# Side-chain changes in a minibinder against a TolC family protein

The target was a TolC family protein from *Flavobacterium agri*.

Target sequence: MSRLKLQDEMLGLEYQQTVLLNKIATLRNEFSLLLEQRKLSKDLSEDYIKMLEAEERMFALGESSLFLINNRENALISNRLALAAIESRLLGSVAEFYRTTAEFP

Starting binder sequence: DEEEEKEKKKKILKLAIIAMKFAGRKEDLEKVEKYLKSEEDGDEDEEEEEEAEKLLEKFLKGLDALIEIAQRISSGNANAEEIIKIIEDLLNN

Predicted starting complex, target first:
């Protein structure tokens, strides 16, 4: 085996380990961010529920409208869809870890 | 000499990956999935939420431990006792 060919094969092995580590680091950073985003989105969802409940009470007292209630409901629905998307990405990140590490010989 | 060192590094990294997969068992992932499904349906359970959040945090800690082990191997400061302790902490949690 020529010296150049041996050097090329050794560089290839180091590259494979570096590629794996970079993928894991990317996964870790994305996962950490998604956890933070989930917490914020879940807290916001709880606030939207409280706002809707308050609006419903004001409506019963004649101090609100169906338009305002519908607006609160739409905001809650939008936030719940965003939360579901974040949670789907969290599960996807875990699956990607298992897929990526299964390919490591 | 250098080839033997690369094989040792690869084996240590492989062991760390196996430890991480063992710590994040399939049963734990199923619990997380079950909770997230119930959250979407409005059937939330505070105890299930707490457990799922702990398992997600455990997964993040596992990723950090794996990265640290890989960095120690890369720097040539791979103290076997320190690496074993990192793996044991991950498994015993």
């Amino acid at each position: 085996m020529s010296r150049l060919k041996l050097q090329d094969e050794m560089l290839g092995l180091e590259y494979q380990q570096t590629v794996l580590l970079n993928k894991i680091a990317t996964l870790r950073n994305e996962f950490s961010l998604l956890l933070e985003q989930r917490k914020l989105s879940k807290d916001l969802s709880e606030d939207y529920i409280k706002m809707l409940e308050a609006e419903e009470r004001m409506f019963a007292l004649g101090e609100s409208s169906l338009f305002l209630i519908n607006n609160r409901e739409n905001a809650l629905i939008s936030n719940r869809l965003a939360l579901a998307a974040i949670e789907s990405r969290l599960l996807g990140s875990v699956a990607e870890f298992y897929r990526t590490t299964a390919e490591f010989p | 000499d250098e080839e033997e060192e690369k094989e040792k590094k690869k084996k240590i990294l492989k062991l760390a990956i196996i430890a991480m997969k063992f710590a994040g068992r399939k049963e734990d992932l199923e619990k997380v999935e079950k909770y997230l499904k119930s959250e979407e349906d409005g059937d939330e359970d505070e105890e299930e939420e707490e457990e799922a959040e702990k398992l997600l945090e455990k997964f993040l800690k596992g990723l950090d431990a794996l990265i640290e082990i890989a960095q120690r191997i890369s720097s040539g400061n791979a103290n076997a006792e320190e690496i074993i302790k990192i793996i044991e902490d991950l498994l015993n949690n």

All structures and outcomes here were computed rather than measured, so every effect on binding should be read as a prediction.

## 1. Binder positions 10, 21 and 70

The first variant put arginine in place of Lys10, arginine in place of Lys21 and isoleucine in place of Ala70. On the target, Phe104 had touched the first lysine, Thr101 had hydrogen-bonded to the second, and Leu21 had met the alanine.

The result was a predicted gain, and this became the running best. Binder Arg21 kept the Thr101 bond and added packing and hydrogen bonding with target Tyr98, while Ile70 covered target Leu20 and Leu21. Binder Arg10 only grazed target Leu13. Richer hydrogen bonding and more buried hydrocarbon may both have helped, but neither was tested alone.

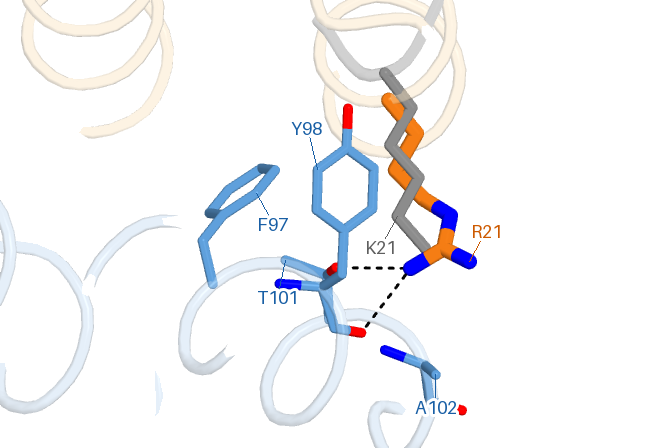
Arginine (orange) in place of binder Lys21 (gray), with target Phe97, Tyr98, Thr101 and Ala102 (blue). These views use one predicted model apiece and draw its polar contacts as dashes; the text follows the consensus of the predictions, so the two can differ.

## 2. Binder positions 17, 49 and 67

Next came leucine in place of Ile17, glutamine in place of Glu49 and valine in place of Ile67. The originals had, respectively, touched target Thr101 and Phe104, paired with target Lys42, and lain along target Leu21, Ile24, Ala25 and Arg28.

The calculation disfavored this variant. Binder Leu17 kept its partners, but Gln49 lost the salt bridge and the shorter Val67 no longer reached target Leu21 or Arg28. Thinner packing was one plausible cause.

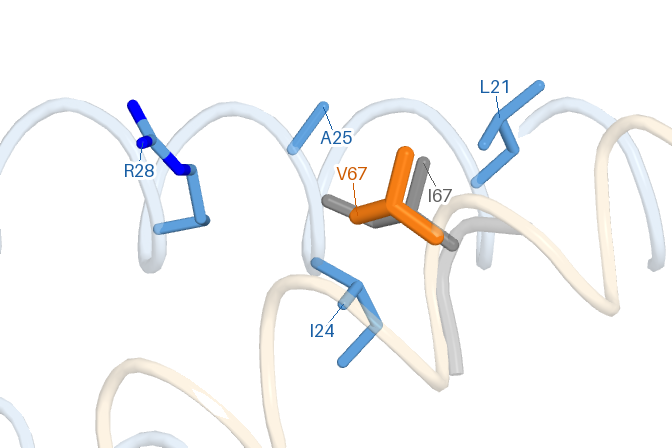
Valine in place of binder Ile67, with target Leu21, Ile24, Ala25 and Arg28.

## 3. Binder positions 21, 39, 57 and 66

This variant had methionine in place of Arg21, tryptophan in place of Glu39, and valine in place of both Glu57 and Leu66. Their target partners had been Tyr98 and Thr101 for Arg21, Lys42 for Glu39, Leu35 (marginally) for Glu57, and Ile24 and Phe97 for Leu66.

A large predicted loss followed. The tryptophan found target Arg80 and Leu83, but the changed positions gave up the Thr101 hydrogen bond, the Lys42 salt bridge and packing against Phe97. Those losses probably outweighed the new contact.

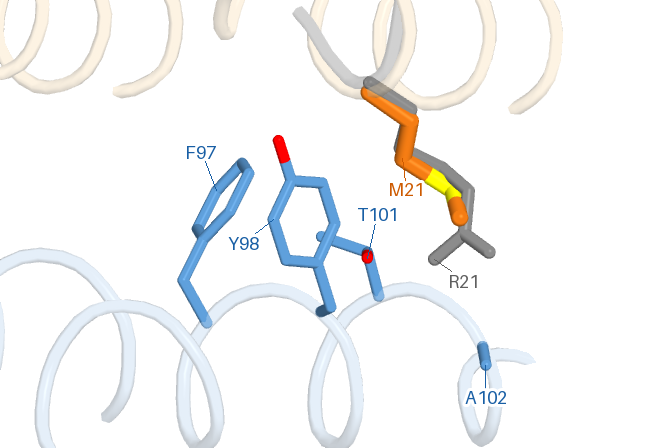
Methionine in place of binder Arg21, with target Tyr98 and Thr101.

## 4. Binder positions 13, 28, 39 and 60

The changes were isoleucine in place of Leu13, aspartate in place of Glu39, and alanine in place of both Asp28 and Leu60. Binder Leu13 had touched target Leu20 and Phe104, Glu39 had paired with target Lys42, and Asp28 had lacked a lasting partner. Leu60 had nestled among target Arg28, Phe31, Ser32 and Leu35.

By the model, this variant was less likely to bind. Binder Ala60 packed only against Phe31, although its backbone bonded to Arg28. Asp39 lost the salt bridge yet stayed near the like charge of target Glu87. Both side chains may have been too short.

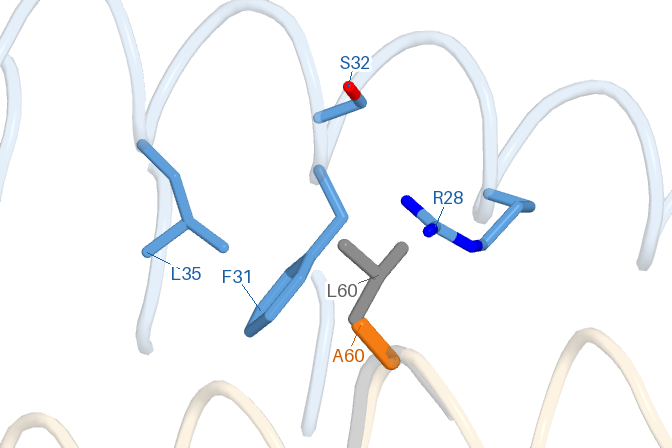
Alanine in place of binder Leu60, with target Arg28, Phe31, Ser32 and Leu35.

## 5. Binder position 60

A single change put isoleucine in place of Leu60, in the same patch between target Arg28 and Leu35.

It brought a predicted loss. Binder Ile60 held target Arg28, Phe31 and Ser32 but missed Leu35, and binder Leu66 slipped off target Phe97. Because leucine and isoleucine are isomers, shape was the likely issue: isoleucine branches closer to the backbone and fills space differently.

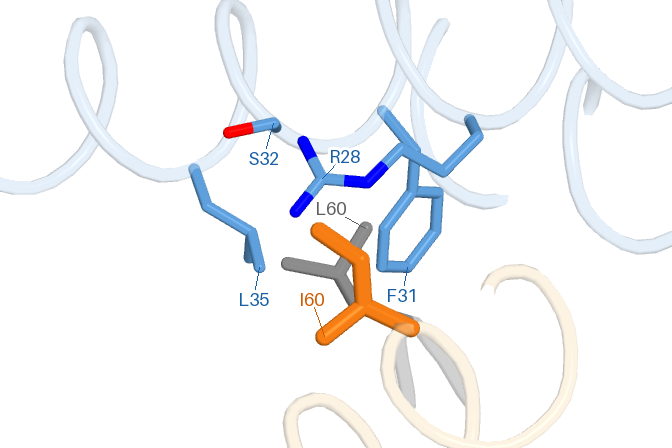
Isoleucine in place of binder Leu60, with target Arg28, Phe31, Ser32 and Leu35.

## 6. Binder position 74

Here lysine stood in place of Ser74, which had merely brushed target Gln17.

The prediction hardly moved, and the running best stood. Lys74 formed a salt bridge with target Glu14, hydrogen-bonded to target Thr18 and lay against target Gln17 and Leu21. The cost of desolvating and ordering a flexible, charged side chain may have canceled these additions.

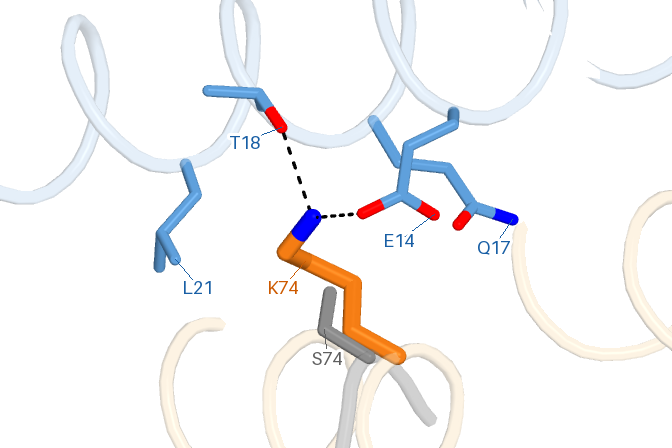
Lysine in place of binder Ser74, with target Glu14, Gln17, Thr18 and Leu21.

## 7. Binder positions 3, 59, 64 and 67

This variant combined lysine in place of Glu3, lysine in place of Phe59, glycine in place of Asp64 and valine in place of Ile67. Glu3 had touched target Leu6, and Phe59 had sat among target Phe31, Val94 and Phe97. Asp64 had formed a salt bridge with target Arg28, which Ile67 also contacted.

The model made it far less likely to bind and gave no reliable arrangement of the complex, so new contacts could not be read. A charge in a hydrophobic cluster and a helix-loosening glycine were reasonable suspects.

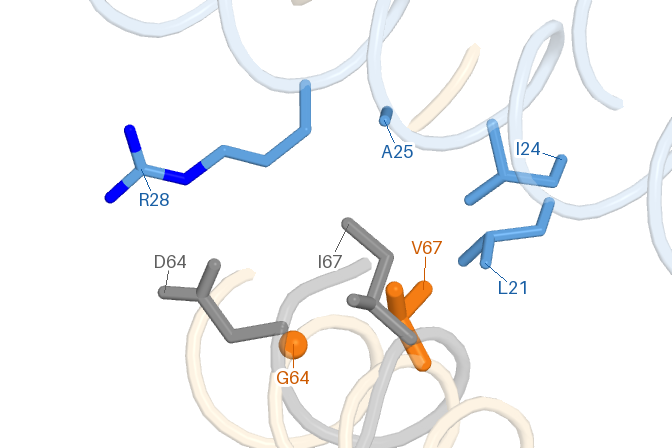
Valine in place of binder Ile67 and glycine in place of Asp64, overlaid on the running best's pose, with target Leu21, Ile24, Ala25 and Arg28.

## 8. Binder positions 35, 53, 56 and 63

The binder received phenylalanine in place of Tyr35, aspartate in place of Glu53, lysine in place of Leu56 and valine in place of Leu63. Tyr35 had hydrogen-bonded to target Arg38 and Lys42, and Glu53 had paired with that arginine. Leu56 had touched target Phe31 and Leu35, and Leu63 target Arg28 and Phe97.

The calculation strongly disfavored the combination. Binder Asp53 and Val63 kept their partners, but Phe35, lacking a hydroxyl, lost its hydrogen bonds. Lys56 paired with target Glu87 while sitting among hydrophobic residues and near positive Arg38. That awkward charge may have hurt, as may the salt bridges lost from binder Glu39 and Glu44 to target Lys42.

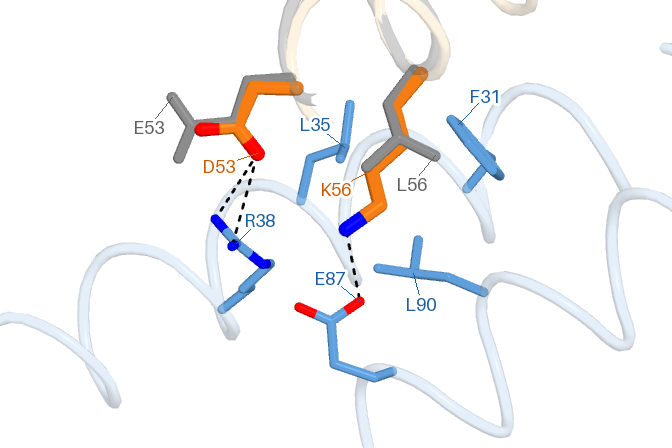
Lysine in place of binder Leu56 and aspartate in place of Glu53, with target Phe31, Leu35, Arg38, Glu87 and Leu90.

## 9. Binder positions 21, 29, 49 and 59

This variant carried glutamate in place of Arg21, asparagine in place of Leu29, tyrosine in place of Glu49 and leucine in place of Phe59. Arg21 had engaged target Tyr98 and Thr101, Leu29 target Val94, Glu49 target Lys42, and Phe59 target Phe31, Val94 and Phe97.

The predicted loss was large. Binder Glu21 no longer hydrogen-bonded to Tyr98, Asn29 bonded there but left Val94, Tyr49 traded a salt bridge for packing, and Leu59 fell short of Phe97. Poorer coverage of the target's hydrophobic surface probably contributed.

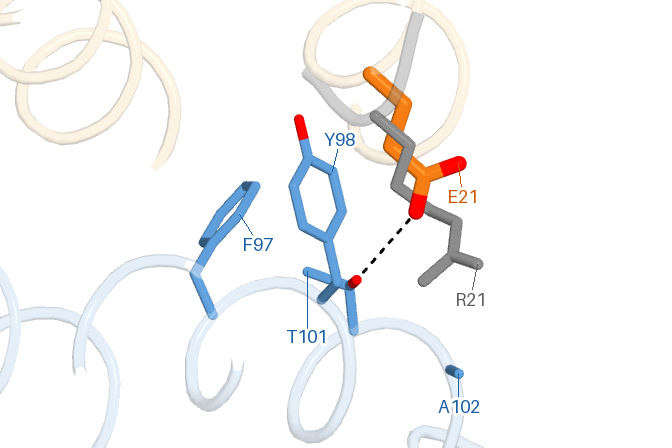
Glutamate in place of binder Arg21, with target Phe97, Tyr98 and Thr101.

## 10. Binder position 36

The only change was phenylalanine in place of Leu36, which had rested against target Glu87 and Leu91.

This variant was more likely to bind, by the model, and became the running best. Phe36 kept both partners and also reached target Arg38. Its broad ring apparently spanned a gap that leucine could not, and aromatic rings often pack well against arginine.

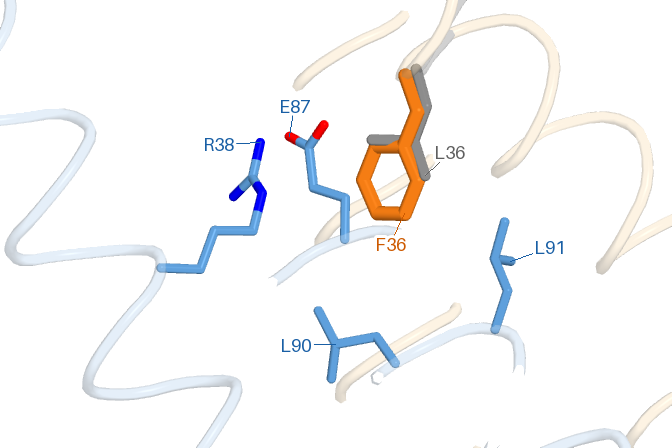
Phenylalanine in place of binder Leu36, with target Arg38, Glu87, Leu90 and Leu91.

## 11. Binder position 3

Isoleucine went in place of Glu3, which had no persistent target contact in the running best.

The calculation was essentially indifferent, and the change was not kept. Ile3 did meet target Leu6, but this small contact at the interface's edge seemed to count for little.

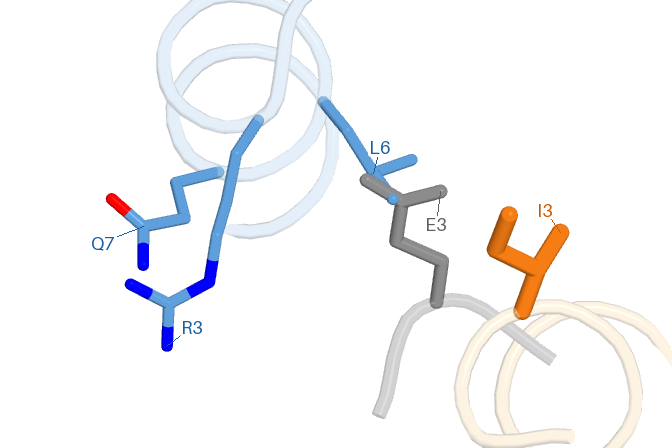
Isoleucine in place of binder Glu3, with target Arg3, Leu6 and Gln7.

## 12. Binder positions 10, 14, 57 and 73

The changes were tyrosine in place of Arg10, methionine in place of Lys14, glutamine in place of Glu57 and valine in place of Ile73. Arg10 had touched target Leu13 and hydrogen-bonded to the backbone of target Pro105. The others had made only glancing contacts.

Predicted binding stayed about level, leaving the running best in place. Binder Tyr10 preserved the Pro105 bond and joined Met14 against target Phe104, while packing against target Leu20 and Leu35 thinned elsewhere. The exchanges may simply have balanced.

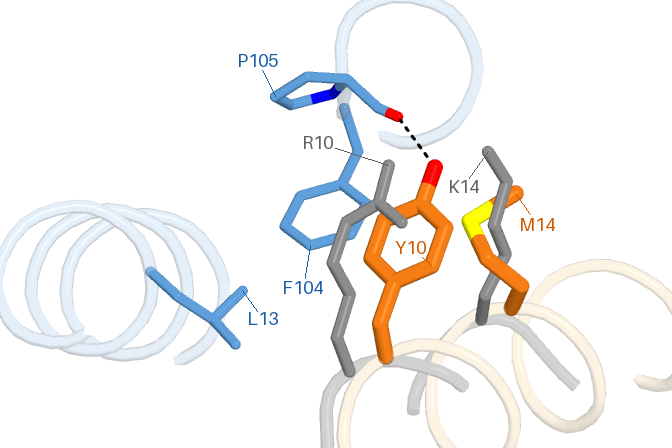
Tyrosine in place of binder Arg10 and methionine in place of Lys14, with target Leu13, Phe104 and Pro105.

## 13. Binder positions 36, 56, 60 and 63

This variant put glutamine in place of both Phe36 and Leu60, valine in place of Leu56 and methionine in place of Leu63. Phe36 had spanned target Arg38, Glu87 and Leu91, and the leucines together had covered target Arg28, Phe31, Ser32, Leu35 and Phe97.

It was heavily disfavored by the calculation, which could not place the binder with confidence. Making hydrophobic positions polar or smaller probably undermined the interface, though no single change could be blamed.

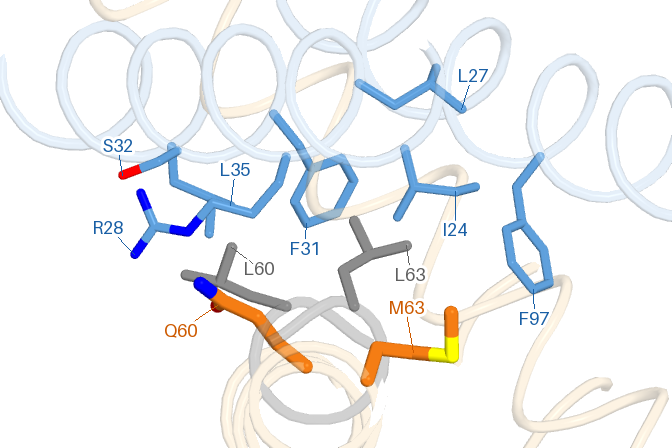
Methionine in place of binder Leu63 and glutamine in place of Leu60, overlaid on the running best's pose, with target Arg28, Phe31, Leu35 and Phe97.

## 14. Binder positions 6, 13, 29 and 63

Methionine went in place of Lys6, Leu29 and Leu63, and isoleucine in place of Leu13. Lys6 had touched target Met10, Leu29 target Val94, and Leu63 target Arg28 and Phe97. Binder Leu13 had met target Gln17, Leu20 and Phe104.

The calculation favored this variant, making it the running best. Binder Met63 added target Ile24, Leu27 and Phe31, and Met6 added target Glu9 and Leu13. Met29 kept its partner, while Ile13 lost target Leu20. Methionine's long, flexible chain plausibly filled unused space, although the changes were not separated. Both Ile13 and Met63 had appeared in disfavored variants, a reminder that a group's outcome need not apply to each member.

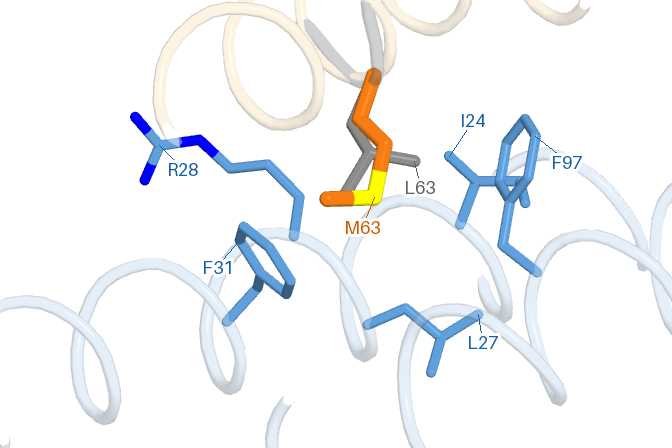
Methionine in place of binder Leu63, with target Ile24, Leu27, Arg28, Phe31 and Phe97.

## 15. Binder positions 14, 21, 33 and 49

The binder took arginine in place of Lys14, lysine in place of both Arg21 and Glu33, and alanine in place of Glu49. Lys14 had touched target Phe104, Arg21 target Tyr98 and Thr101, and Glu33 target Leu91. Glu49 had only skimmed target Arg38 and Lys42.

Neither a clear gain nor a clear loss was predicted, and the changes were dropped. Binder Arg14 bonded to the backbone of target Pro105 as Arg10 let go, Lys33 stayed against Leu91, and Ala49 had no stable partner. Lys21 lost arginine's hydrogen bonds, suggesting that they were dispensable here or offset elsewhere.

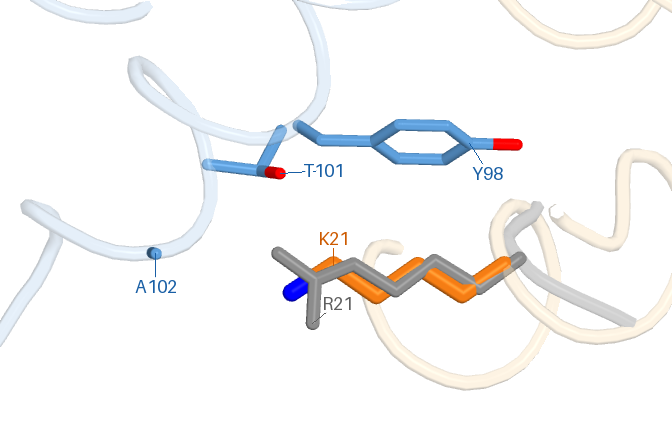
Lysine in place of binder Arg21, with target Tyr98, Thr101 and Ala102.

## 16. Binder positions 3, 10, 36 and 64

This variant had asparagine in place of Glu3, valine in place of Arg10, leucine in place of Phe36 and proline in place of Asp64. Glu3 had touched target Leu6, Arg10 target Leu13 and Pro105, and Phe36 target Arg38, Glu87 and Leu91. Asp64 had paired with target Arg28.

The outcome was a steep predicted loss. Binder Val10 lost the Pro105 bond, Leu36 lost Arg38, and Pro64 lost the salt bridge. Undoing the favored change at position 36 probably cost something, and proline, which has no backbone hydrogen to donate, may have distorted the binder's third helix.

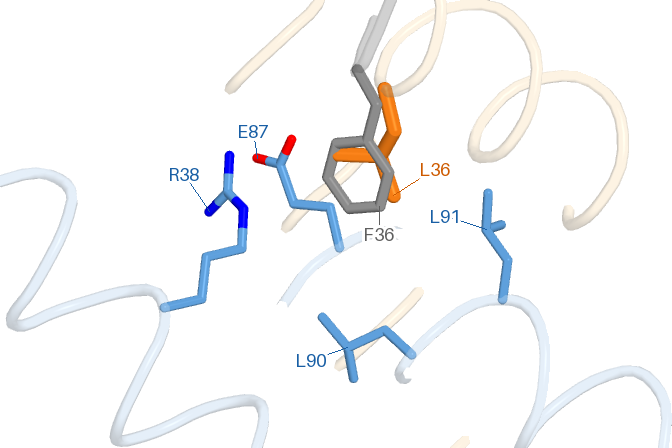
Leucine in place of binder Phe36, with target Arg38, Glu87, Leu90 and Leu91.

## What the predictions favored

Variant 14 was the overall best, and by the model it was far more likely to bind than the start. It accumulated Met6, Arg10, Ile13, Arg21, Met29, Phe36, Met63 and Ile70 from variants 1, 10 and 14.

Final binder sequence: DEEEEMEKKRKIIKLAIIAMRFAGRKEDMEKVEKYFKSEEDGDEDEEEEEEAEKLLEKFLKGMDALIEIIQRISSGNANAEEIIKIIEDLLNN

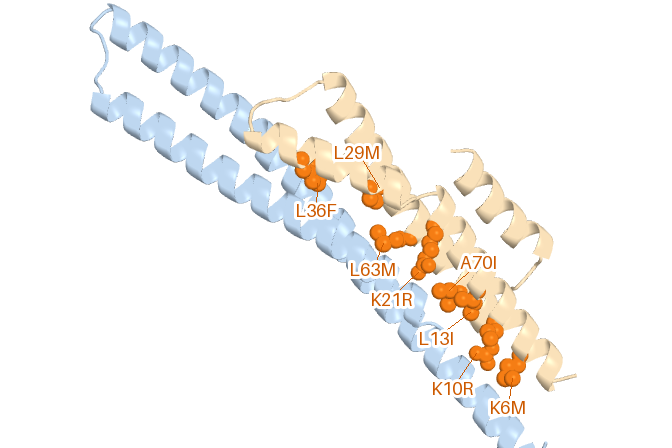
The final complex, with the target pale blue, the binder pale orange and side chains that differ from the start as orange spheres.

The predictions favored a closely fitted hydrophobic face on the binder's third helix. Leu56, Phe59, Leu60, Met63, Leu66, Ile67 and Ile70 covered the target from Leu20 to Leu35, along with target Val94 and Phe97. Single changes gave the firmest preferences: leucine over isoleucine at binder position 60 and, on the second helix, phenylalanine over leucine at 36. Support for an aromatic ring at 59, methionine at 6 and 63, and isoleucine at 67 and 70 came only from grouped changes.

Around that face, favored designs set binder Ile17 against target Phe104, acidic Asp64 against target Arg28, and Glu39, Glu44, Glu53 and the Tyr35 hydroxyl near target Arg38 and Lys42. Binder position 21 held arginine beside target Tyr98 and Thr101, with lysine tolerated in one combination.

Extra contacts from binder positions 3 and 74 brought no clear predicted benefit. The calculation disfavored variants that shortened the central hydrophobic side chains, made them polar or charged, or put glycine or proline at binder position 64.